# Changes to a minibinder for a Populus trichocarpa germin-like protein

The target was a germin-like protein from Populus trichocarpa.

Target sequence: MPPNGGLNPPHIHRRATEILLVLDGTLHVGVVTSNPDNHLITKVLSPGDVFVYPTGLVHFQFHVAKTNAVAIAALSSQNPGVITIANAVFGSNPPINPDVLTKAFQLGKNVVSTLRKQLGGNK

Starting binder: GLKDPKFDFARARSPNGKIGKLMIEFSSDDDDVDDEIIEIVARIIQELYKRFGPQKLVVKNKVAQKKLKKKLEDKGIDASNLFEDYEDFQ

Modelled complex:
Amino acid sequence: MPPNGGLNPPHIHRRATEILLVLDGTLHVGVVTSNPDNHLITKVLSPGDVFVYPTGLVHFQFHVAKTNAVAIAALSSQNPGVITIANAVFGSNPPINPDVLTKAFQLGKNVVSTLRKQLGGNK
Amino acid sequence: GLKDPKFDFARARSPNGKIGKLMIEFSSDDDDVDDEIIEIVARIIQELYKRFGPQKLVVKNKVAQKKLKKKLEDKGIDASNLFEDYEDFQ
Repeated sequence: MPPNGGLNPPHIHRRATEILLVLDGTLHVGVVTSNPDNHLITKVLSPGDVFVYPTGLVHFQFHVAKTNAVAIAALSSQNPGVITIANAVFGSNPPINPDVLTKAFQLGKNVVSTLRKQLGGNK
Repeated sequence: GLKDPKFDFARARSPNGKIGKLMIEFSSDDDDVDDEIIEIVARIIQELYKRFGPQKLVVKNKVAQKKLKKKLEDKGIDASNLFEDYEDFQ
């Protein structure tokens, strides 16, 4: 659960489905379906609202309100795994060859270098 | 809302019909949490234990974790081995 103004950035659970229930406060959430559609489904959750993140799908939570929020997440595995997309791609150690990233994202080397610097530090 | 939340855990269950893990998330890692909210969380966990058996709990907020542990024990739940460190979530 991110702090006020915080973000649980796009991430996946490789080995679990997640059900999220908001108990207090509000939370902006989203999930992206797999290829080829890559459809974004979003919702603003209020207390009592539920959102489902199927296994392996990219999802995020964004806490925009000034008030504190509380949520329960139920995961179908004792070992769900977490891969935070930005950290894996731009923050790996050792770094991914920048030529791979420039080609994969169709970005200039300057942009890739900046992202690696910003995401290669402590997260 | 919170009074009578409709909650469906079916998609979160492992193949053997049990919930694998519960994360109790608070927007702060170290702030105190309203006792009313801790009570609501504890009642939900108690109901889930009745329906699906014991689940492992991950609570990053250590203040809330202590309060929740005490509340679960007051409700007759043996919470001594239910809490996992956040790093084990990974």

Every structure and outcome here was computed by a model, and none was measured.

## Asp8→Ala

The first mutant changed Asp8, in a binder loop. The starting design could not be placed reliably on the target, so this residue had no known partner. Computed binding went down. The mutant's position was just as uncertain, leaving no contacts to explain the drop, and the starting design remained the template.

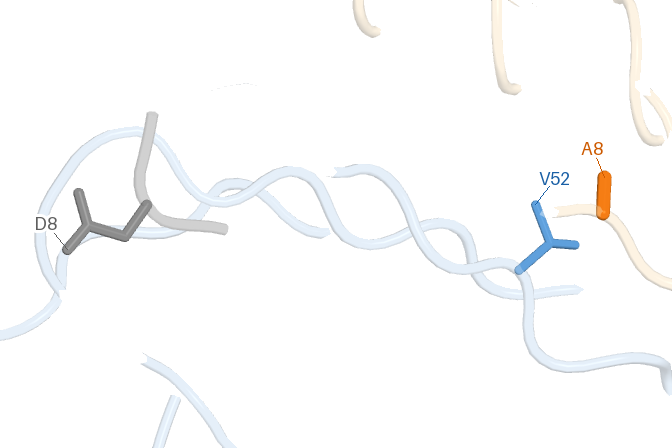
Asp8→Ala near target Val52, with the old binder laid onto the new pose, the old side chain in gray, the new one in orange and target residues in blue. In every panel, a dashed line is a polar contact in that particular model; the description keeps to bonds found in a majority of the models.

## Asn16→Ile

Asn16, another loop residue with no known partner, became isoleucine. Computed binding rose sharply, and this mutant became the template. The binder now had a defined position, with Ile16 against target Thr17, Ile19, Ala74, Leu75 and Ser76. That patch is largely nonpolar, so a branched hydrocarbon probably anchored the loop where a polar amide would have been costly to bury.

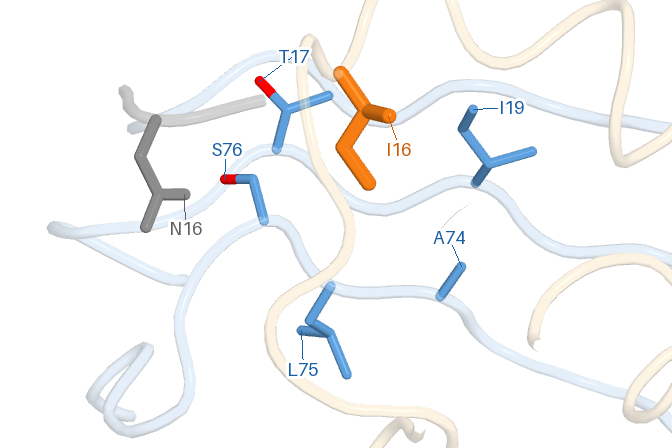
Asn16→Ile with target Thr17, Ile19, Ala74, Leu75 and Ser76, the old binder laid onto the new pose.

## Ala12→Ser/Lys56→Trp

Binder Ala12, in a loop, grazed target Ile19, while Lys56, on the binder's second strand, brushed target Gln78. Changing both lowered computed binding, and the template was kept. Trp56 lay more fully against Gln78, but Ser12 had no lasting partner. Binder Ile16 also lost target Thr17 and Ile19, and binder Phe9 lost target Leu21. Loosening those nonpolar contacts may have outweighed the gain, though neither change could be blamed alone.

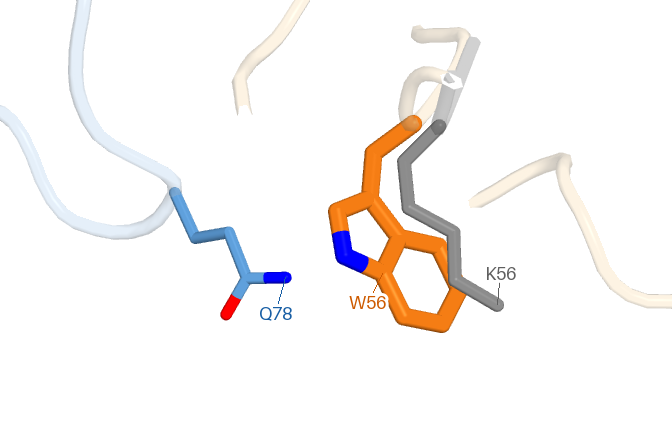
Lys56→Trp beside target Gln78.

## Lys56→Leu

This time binder Lys56, with its light touch on target Gln78, was changed by itself. Computed binding fell, so the template stayed. Like tryptophan, leucine made fuller contact with Gln78, while binder Phe9 again lost a partner, here target Ile19. A hydrophobic side chain probably had little to gain beside a polar glutamine.

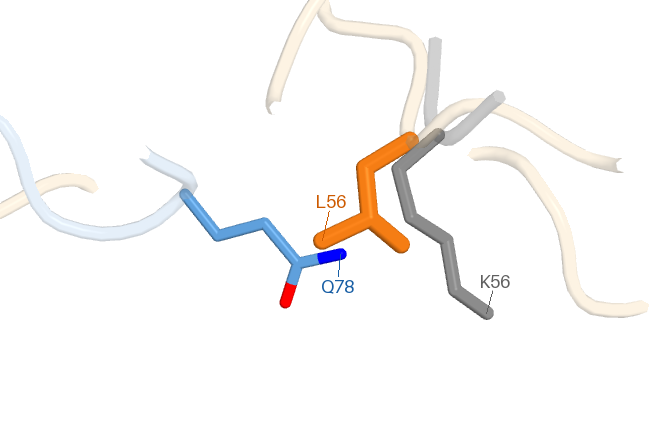
Lys56→Leu beside target Gln78.

## Phe9→Arg

The binder's loop residue Phe9 rested on target Ile19, Leu21, Ile72 and Ala74. With arginine there, computed binding went down, and the change was dropped. Arg9 found no stable partner, and binder Ser27 left target Met1, although binder Ile44 reached target Leu23. The surface that had held the ring was all hydrocarbon, and likely offered nothing to compensate for burying a charge.

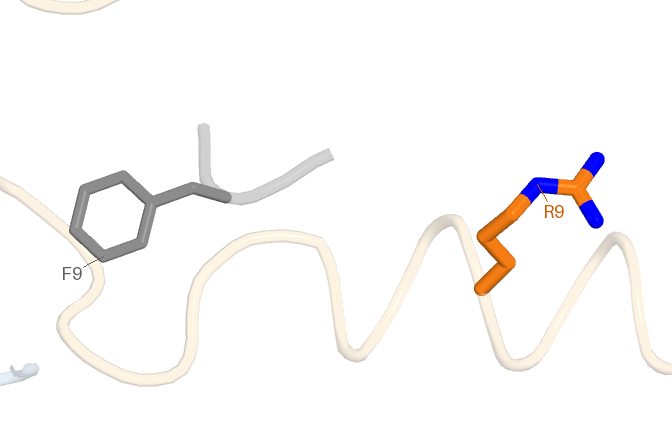
Phe9→Arg, with the old binder laid onto the new pose and no target residue near enough to draw.

## Gly20→Glu/Lys21→Ala

Both residues sat on the binder's first strand and made backbone hydrogen bonds with target Leu75. Lys21 also lay against target Gln78 and hydrogen-bonded to its backbone. The double change raised computed binding and became the template.

The bonds to Leu75 survived, and Ala21 still touched Gln78. Glu20 took over the hydrogen bond to the Gln78 backbone and lay along target Ser76 and Ser77. Elsewhere, binder Phe89 gained target Leu75 and Pro80, while binder Ile16 lost target Ala74 and Leu75. A carboxylate can accept a hydrogen bond from a backbone NH, which plausibly suited this polar loop, but the two changes shared the credit.

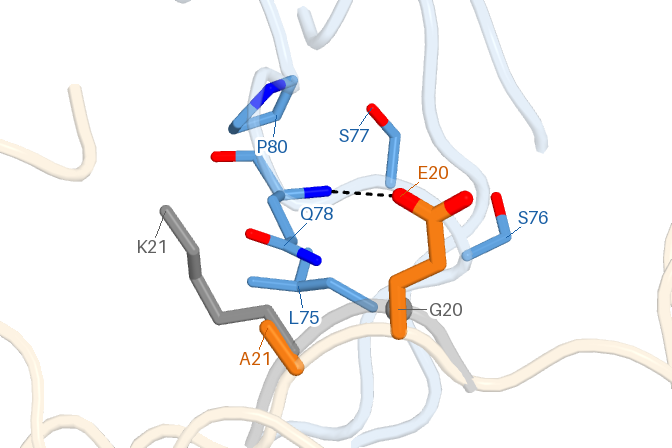
Gly20→Glu/Lys21→Ala with target Leu75, Ser76, Ser77, Gln78 and Pro80.

## Ser27→Trp

At the far end of the same strand, binder Ser27 touched target Met1, Pro3 and Ala69 and was hydrogen-bonded to Asn4 and Ala69. Tryptophan sent computed binding up and was carried into the template.

Trp27 gave up the bonds to Asn4 but kept the backbone pairing with Ala69. Its ring settled among target Met1, Gly6, Leu7, Asn8, Leu27, Gln61 and His63, and binder Glu25 gained a hydrogen bond to target Asn8. The broad indole probably filled a recess of mixed polarity that serine had left mostly empty.

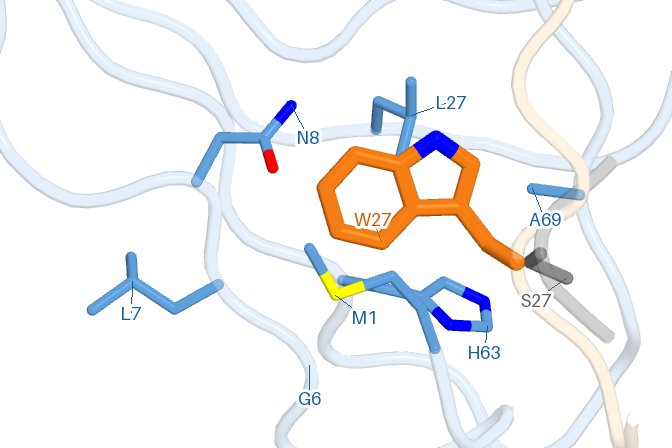
Ser27→Trp among target Met1, Gly6, Leu7, Asn8, Leu27, His63 and Ala69.

## Met23→Leu/Ser28→Gly

Binder Met23, in the middle of the first strand, paired through its backbone with target Ala73. Ser28, in the loop just past that strand, made a backbone hydrogen bond with target Met1 and touched Asn68. Computed binding dropped steeply for this mutant, and the template stood. The binder could no longer be placed with confidence. Either change might have unsettled the strand, and this mutant could not tell them apart.

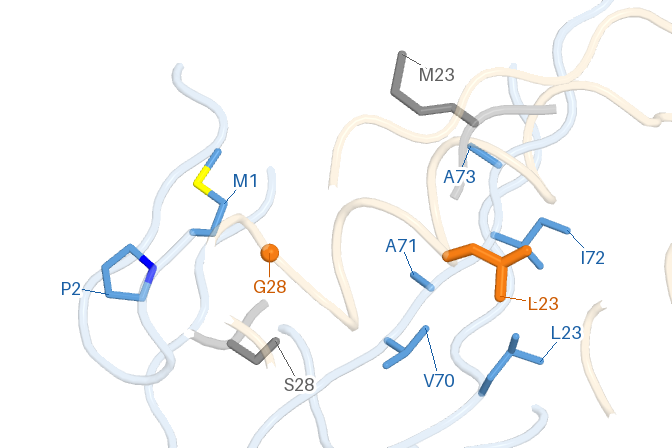
Met23→Leu/Ser28→Gly with target Met1, Pro2 and Val70 through Ala73, the mutant laid onto the template's pose.

## Asp8→Ala/Met23→Leu

Here the change to binder Met23, the backbone partner of target Ala73, came with one to Asp8, which had no consistent target contact. The pair brought computed binding down and was not kept. Leu23 preserved the backbone bond, and Ala8 only skimmed target Leu21. Binder Ile24 lost target Ile72, and binder Asp32 lost its hydrogen bond to target Asn68, while new contacts formed around target Pro2 and Asn4. These mixed shifts did not clearly explain the result. Asp8→Ala had also hurt in the starting design, so leucine was not necessarily responsible.

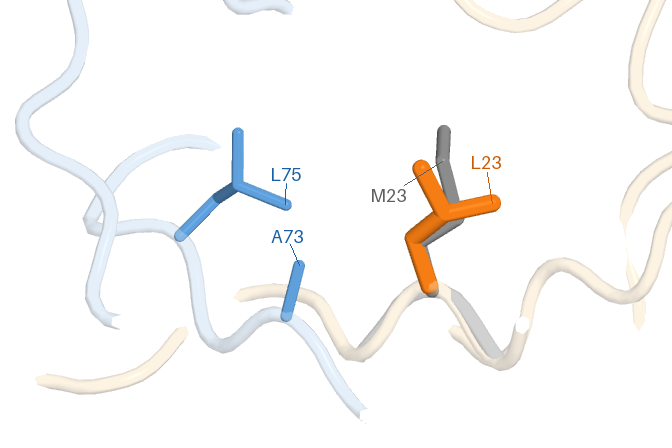
Met23→Leu beside target Ala73 and Leu75.

## Ile37→Ala

Ile37, on the binder's first helix, leaned on target Asp24 and Val70. Trimming it to alanine left computed binding about level, and the template was retained. Ala37 still reached Val70, and the backbone of binder Leu2 and Lys3 gained hydrogen bonds to target Asp24 and Leu23, respectively. Binder Glu20 now bonded to target Gln78 through its own backbone instead of its side chain. Isoleucine's bulk appeared dispensable, or the new bonds made up for it.

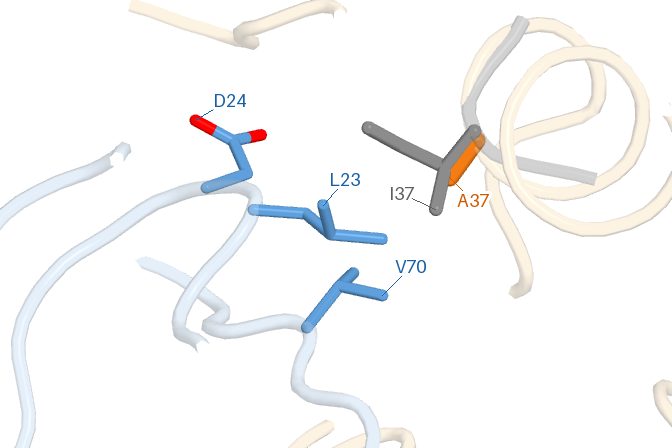
Ile37→Ala near target Leu23, Asp24 and Val70.

## Pro5→Met

Pro5 lay in the binder's opening loop without a regular target partner. Methionine reduced computed binding, leaving the template in place. Met5 did reach target Leu23, Pro47 and Gly48, but binder Asp32 lost its hydrogen bond to target Asn68. Proline's rigidity may have been worth more than the added nonpolar contact, though the contacts alone did not settle this.

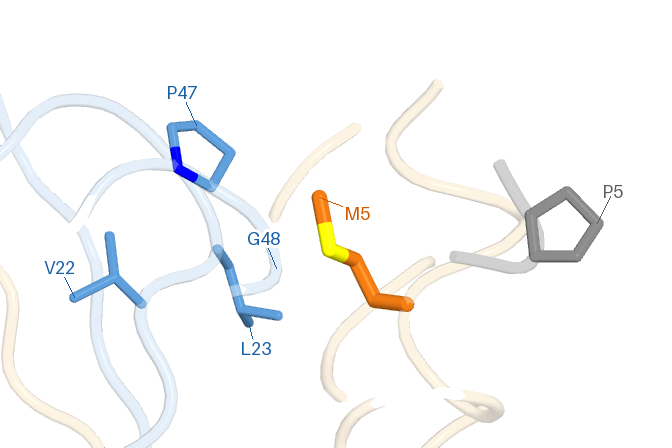
Pro5→Met with target Val22, Leu23, Pro47 and Gly48, the old binder laid onto the new pose.

## Ser28→Gly

Binder Ser28, which touched target Asn68 and bonded to the Met1 backbone, was now changed alone. Computed binding plunged, and serine was kept. Once again the binder had no reliable position, so this change was enough to account for the collapse of Met23→Leu/Ser28→Gly. Glycine can make the same backbone bond, but it removes the side chain and frees the main chain, which may have loosened the segment holding binder Trp27.

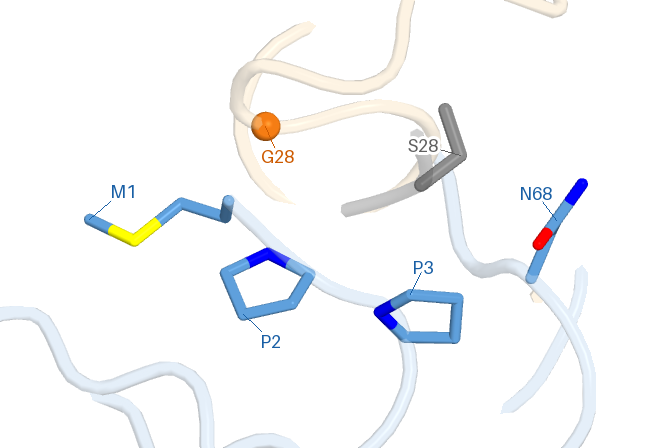
Ser28→Gly near target Met1, Pro2, Pro3 and Asn68, the mutant laid onto the template's pose.

## Pro15→Tyr/Glu20→Ser

The binder's loop residue Pro15 sat on target Ile19 and Val52. Binder Glu20 paired with target Leu75, ran along Ser76 to Gln78 and bonded to the Gln78 backbone. Replacing both cut computed binding heavily, and the template was unchanged. Neither new residue held a target contact. Binder Ile16 lost target Ser76, and even the distant Trp27 lost target Leu7. Serine may have been too short for the polar loop, or tyrosine too large for proline's site.

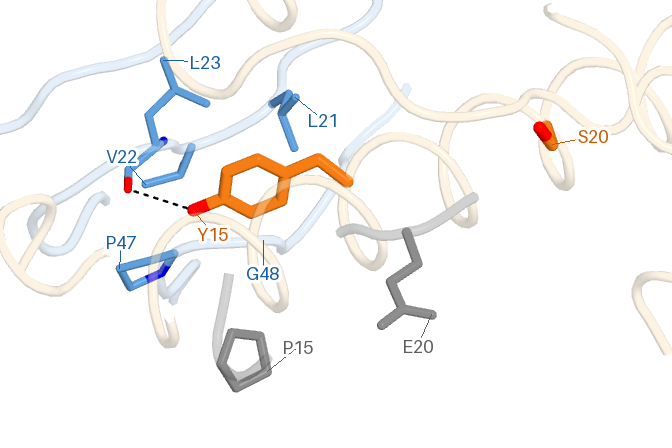
Pro15→Tyr/Glu20→Ser with target Leu21, Val22, Leu23, Pro47 and Gly48, the old binder laid onto the new pose.

## Trp27→Phe/Lys56→Arg

Binder Trp27 occupied the recess lined by target Leu7, Asn8, Leu27, Gln61 and His63, and binder Lys56 lay against target Gln78. With these two conservative changes, computed binding went far down, and neither was adopted. No dependable placement remained. The smaller phenyl ring may have underfilled the recess, as serine presumably had. However, the other mutants at position 56 had also fared worse, so arginine could have contributed.

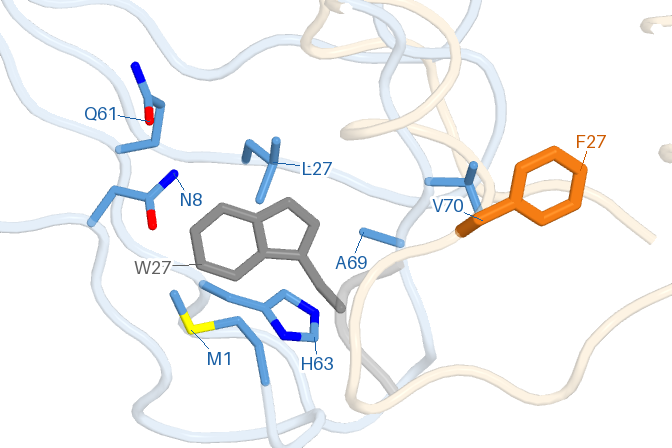
Trp27→Phe with target Met1, Asn8, Leu27, Gln61, His63, Ala69 and Val70, the mutant laid onto the template's pose.

## Pro15→Glu/Ile16→Val

Binder Pro15 touched target Ile19 and Val52, and its neighbor Ile16 covered target Thr17, Ile19 and Ala74 to Ser76. Computed binding hardly moved, so the template carried on. Glu15 kept proline's partners, perhaps through the hydrocarbon part of its side chain. Val16 kept all of isoleucine's and added target Glu18. Valine is also branched and nonpolar, which probably preserved the anchor, although opposing effects of the two changes could not be excluded.

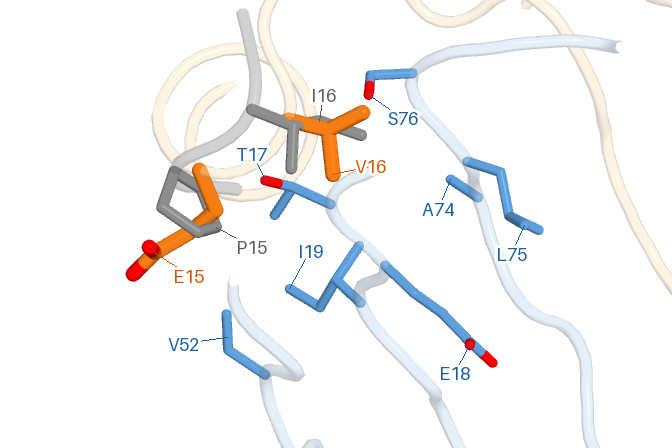
Pro15→Glu/Ile16→Val with target Thr17, Glu18, Ile19, Val52, Ala74, Leu75 and Ser76.

## Glu20→Gln

Binder Glu20, which paired with target Leu75, lay along Ser76 to Gln78 and bonded to the Gln78 backbone, was exchanged for its neutral counterpart. The result was a large fall in computed binding, and glutamate stayed. Gln20 kept Leu75, Ser76 and Ser77 but lost Gln78 altogether. The two side chains are nearly the same size, so the carboxylate probably mattered, perhaps as the stronger hydrogen-bond acceptor. That bond may not be the whole explanation, since Ile37→Ala had traded it for another at no evident cost.

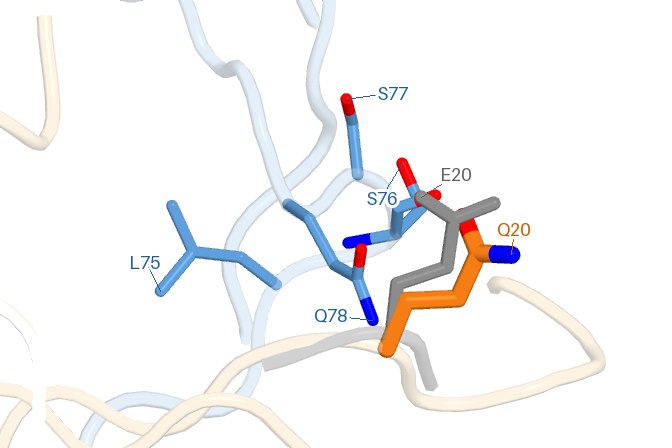
Glu20→Gln beside target Leu75, Ser76, Ser77 and Gln78.

## The design with Asn16→Ile/Gly20→Glu/Lys21→Ala/Ser27→Trp

The best design was the template reached with Ser27→Trp. Its computed binding was far above that of the start, and its interface was predicted with confidence.

Final binder: GLKDPKFDFARARSPIGKIEALMIEFWSDDDDVDDEIIEIVARIIQELYKRFGPQKLVVKNKVAQKKLKKKLEDKGIDASNLFEDYEDFQ

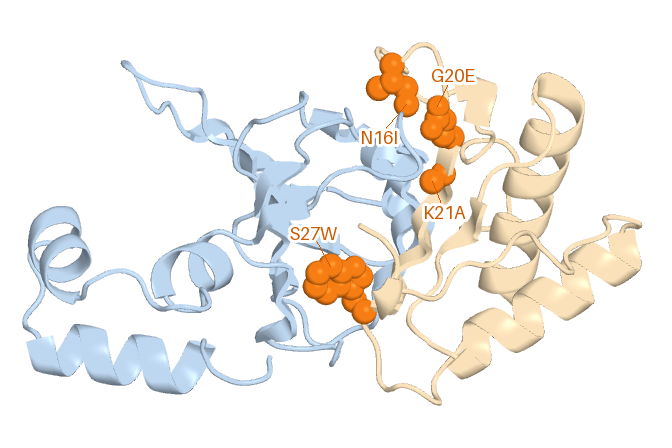
The final complex, with the target in pale blue, the binder in pale orange and the side chains that differ from the start as orange spheres.

The predictions favored a binder strand, residues 20 to 27, paired backbone to backbone with target Ala69, Ala71, Ala73 and Leu75. Nonpolar side chains at binder positions 22, 24 and 26 covered target Val70, Ile72 and Ala74, though they were never varied. At one end, the models preferred a branched hydrophobic residue at 16 and glutamate at 20, facing target Ser76 to Gln78. At the other, they favored tryptophan at 27, in the recess by target Leu27 and His63, followed by serine at 28. Position 37 tolerated alanine, and positions 15 and 16 tolerated glutamate and valine together.

The predictions argued most strongly against glycine at 28 and glutamine at 20. They also disfavored arginine at 9, although Phe9 had left the interface by the final design. Added hydrophobic bulk at 5 or 56 made new contact yet lowered computed binding, so extra contact alone was a poor guide on this target.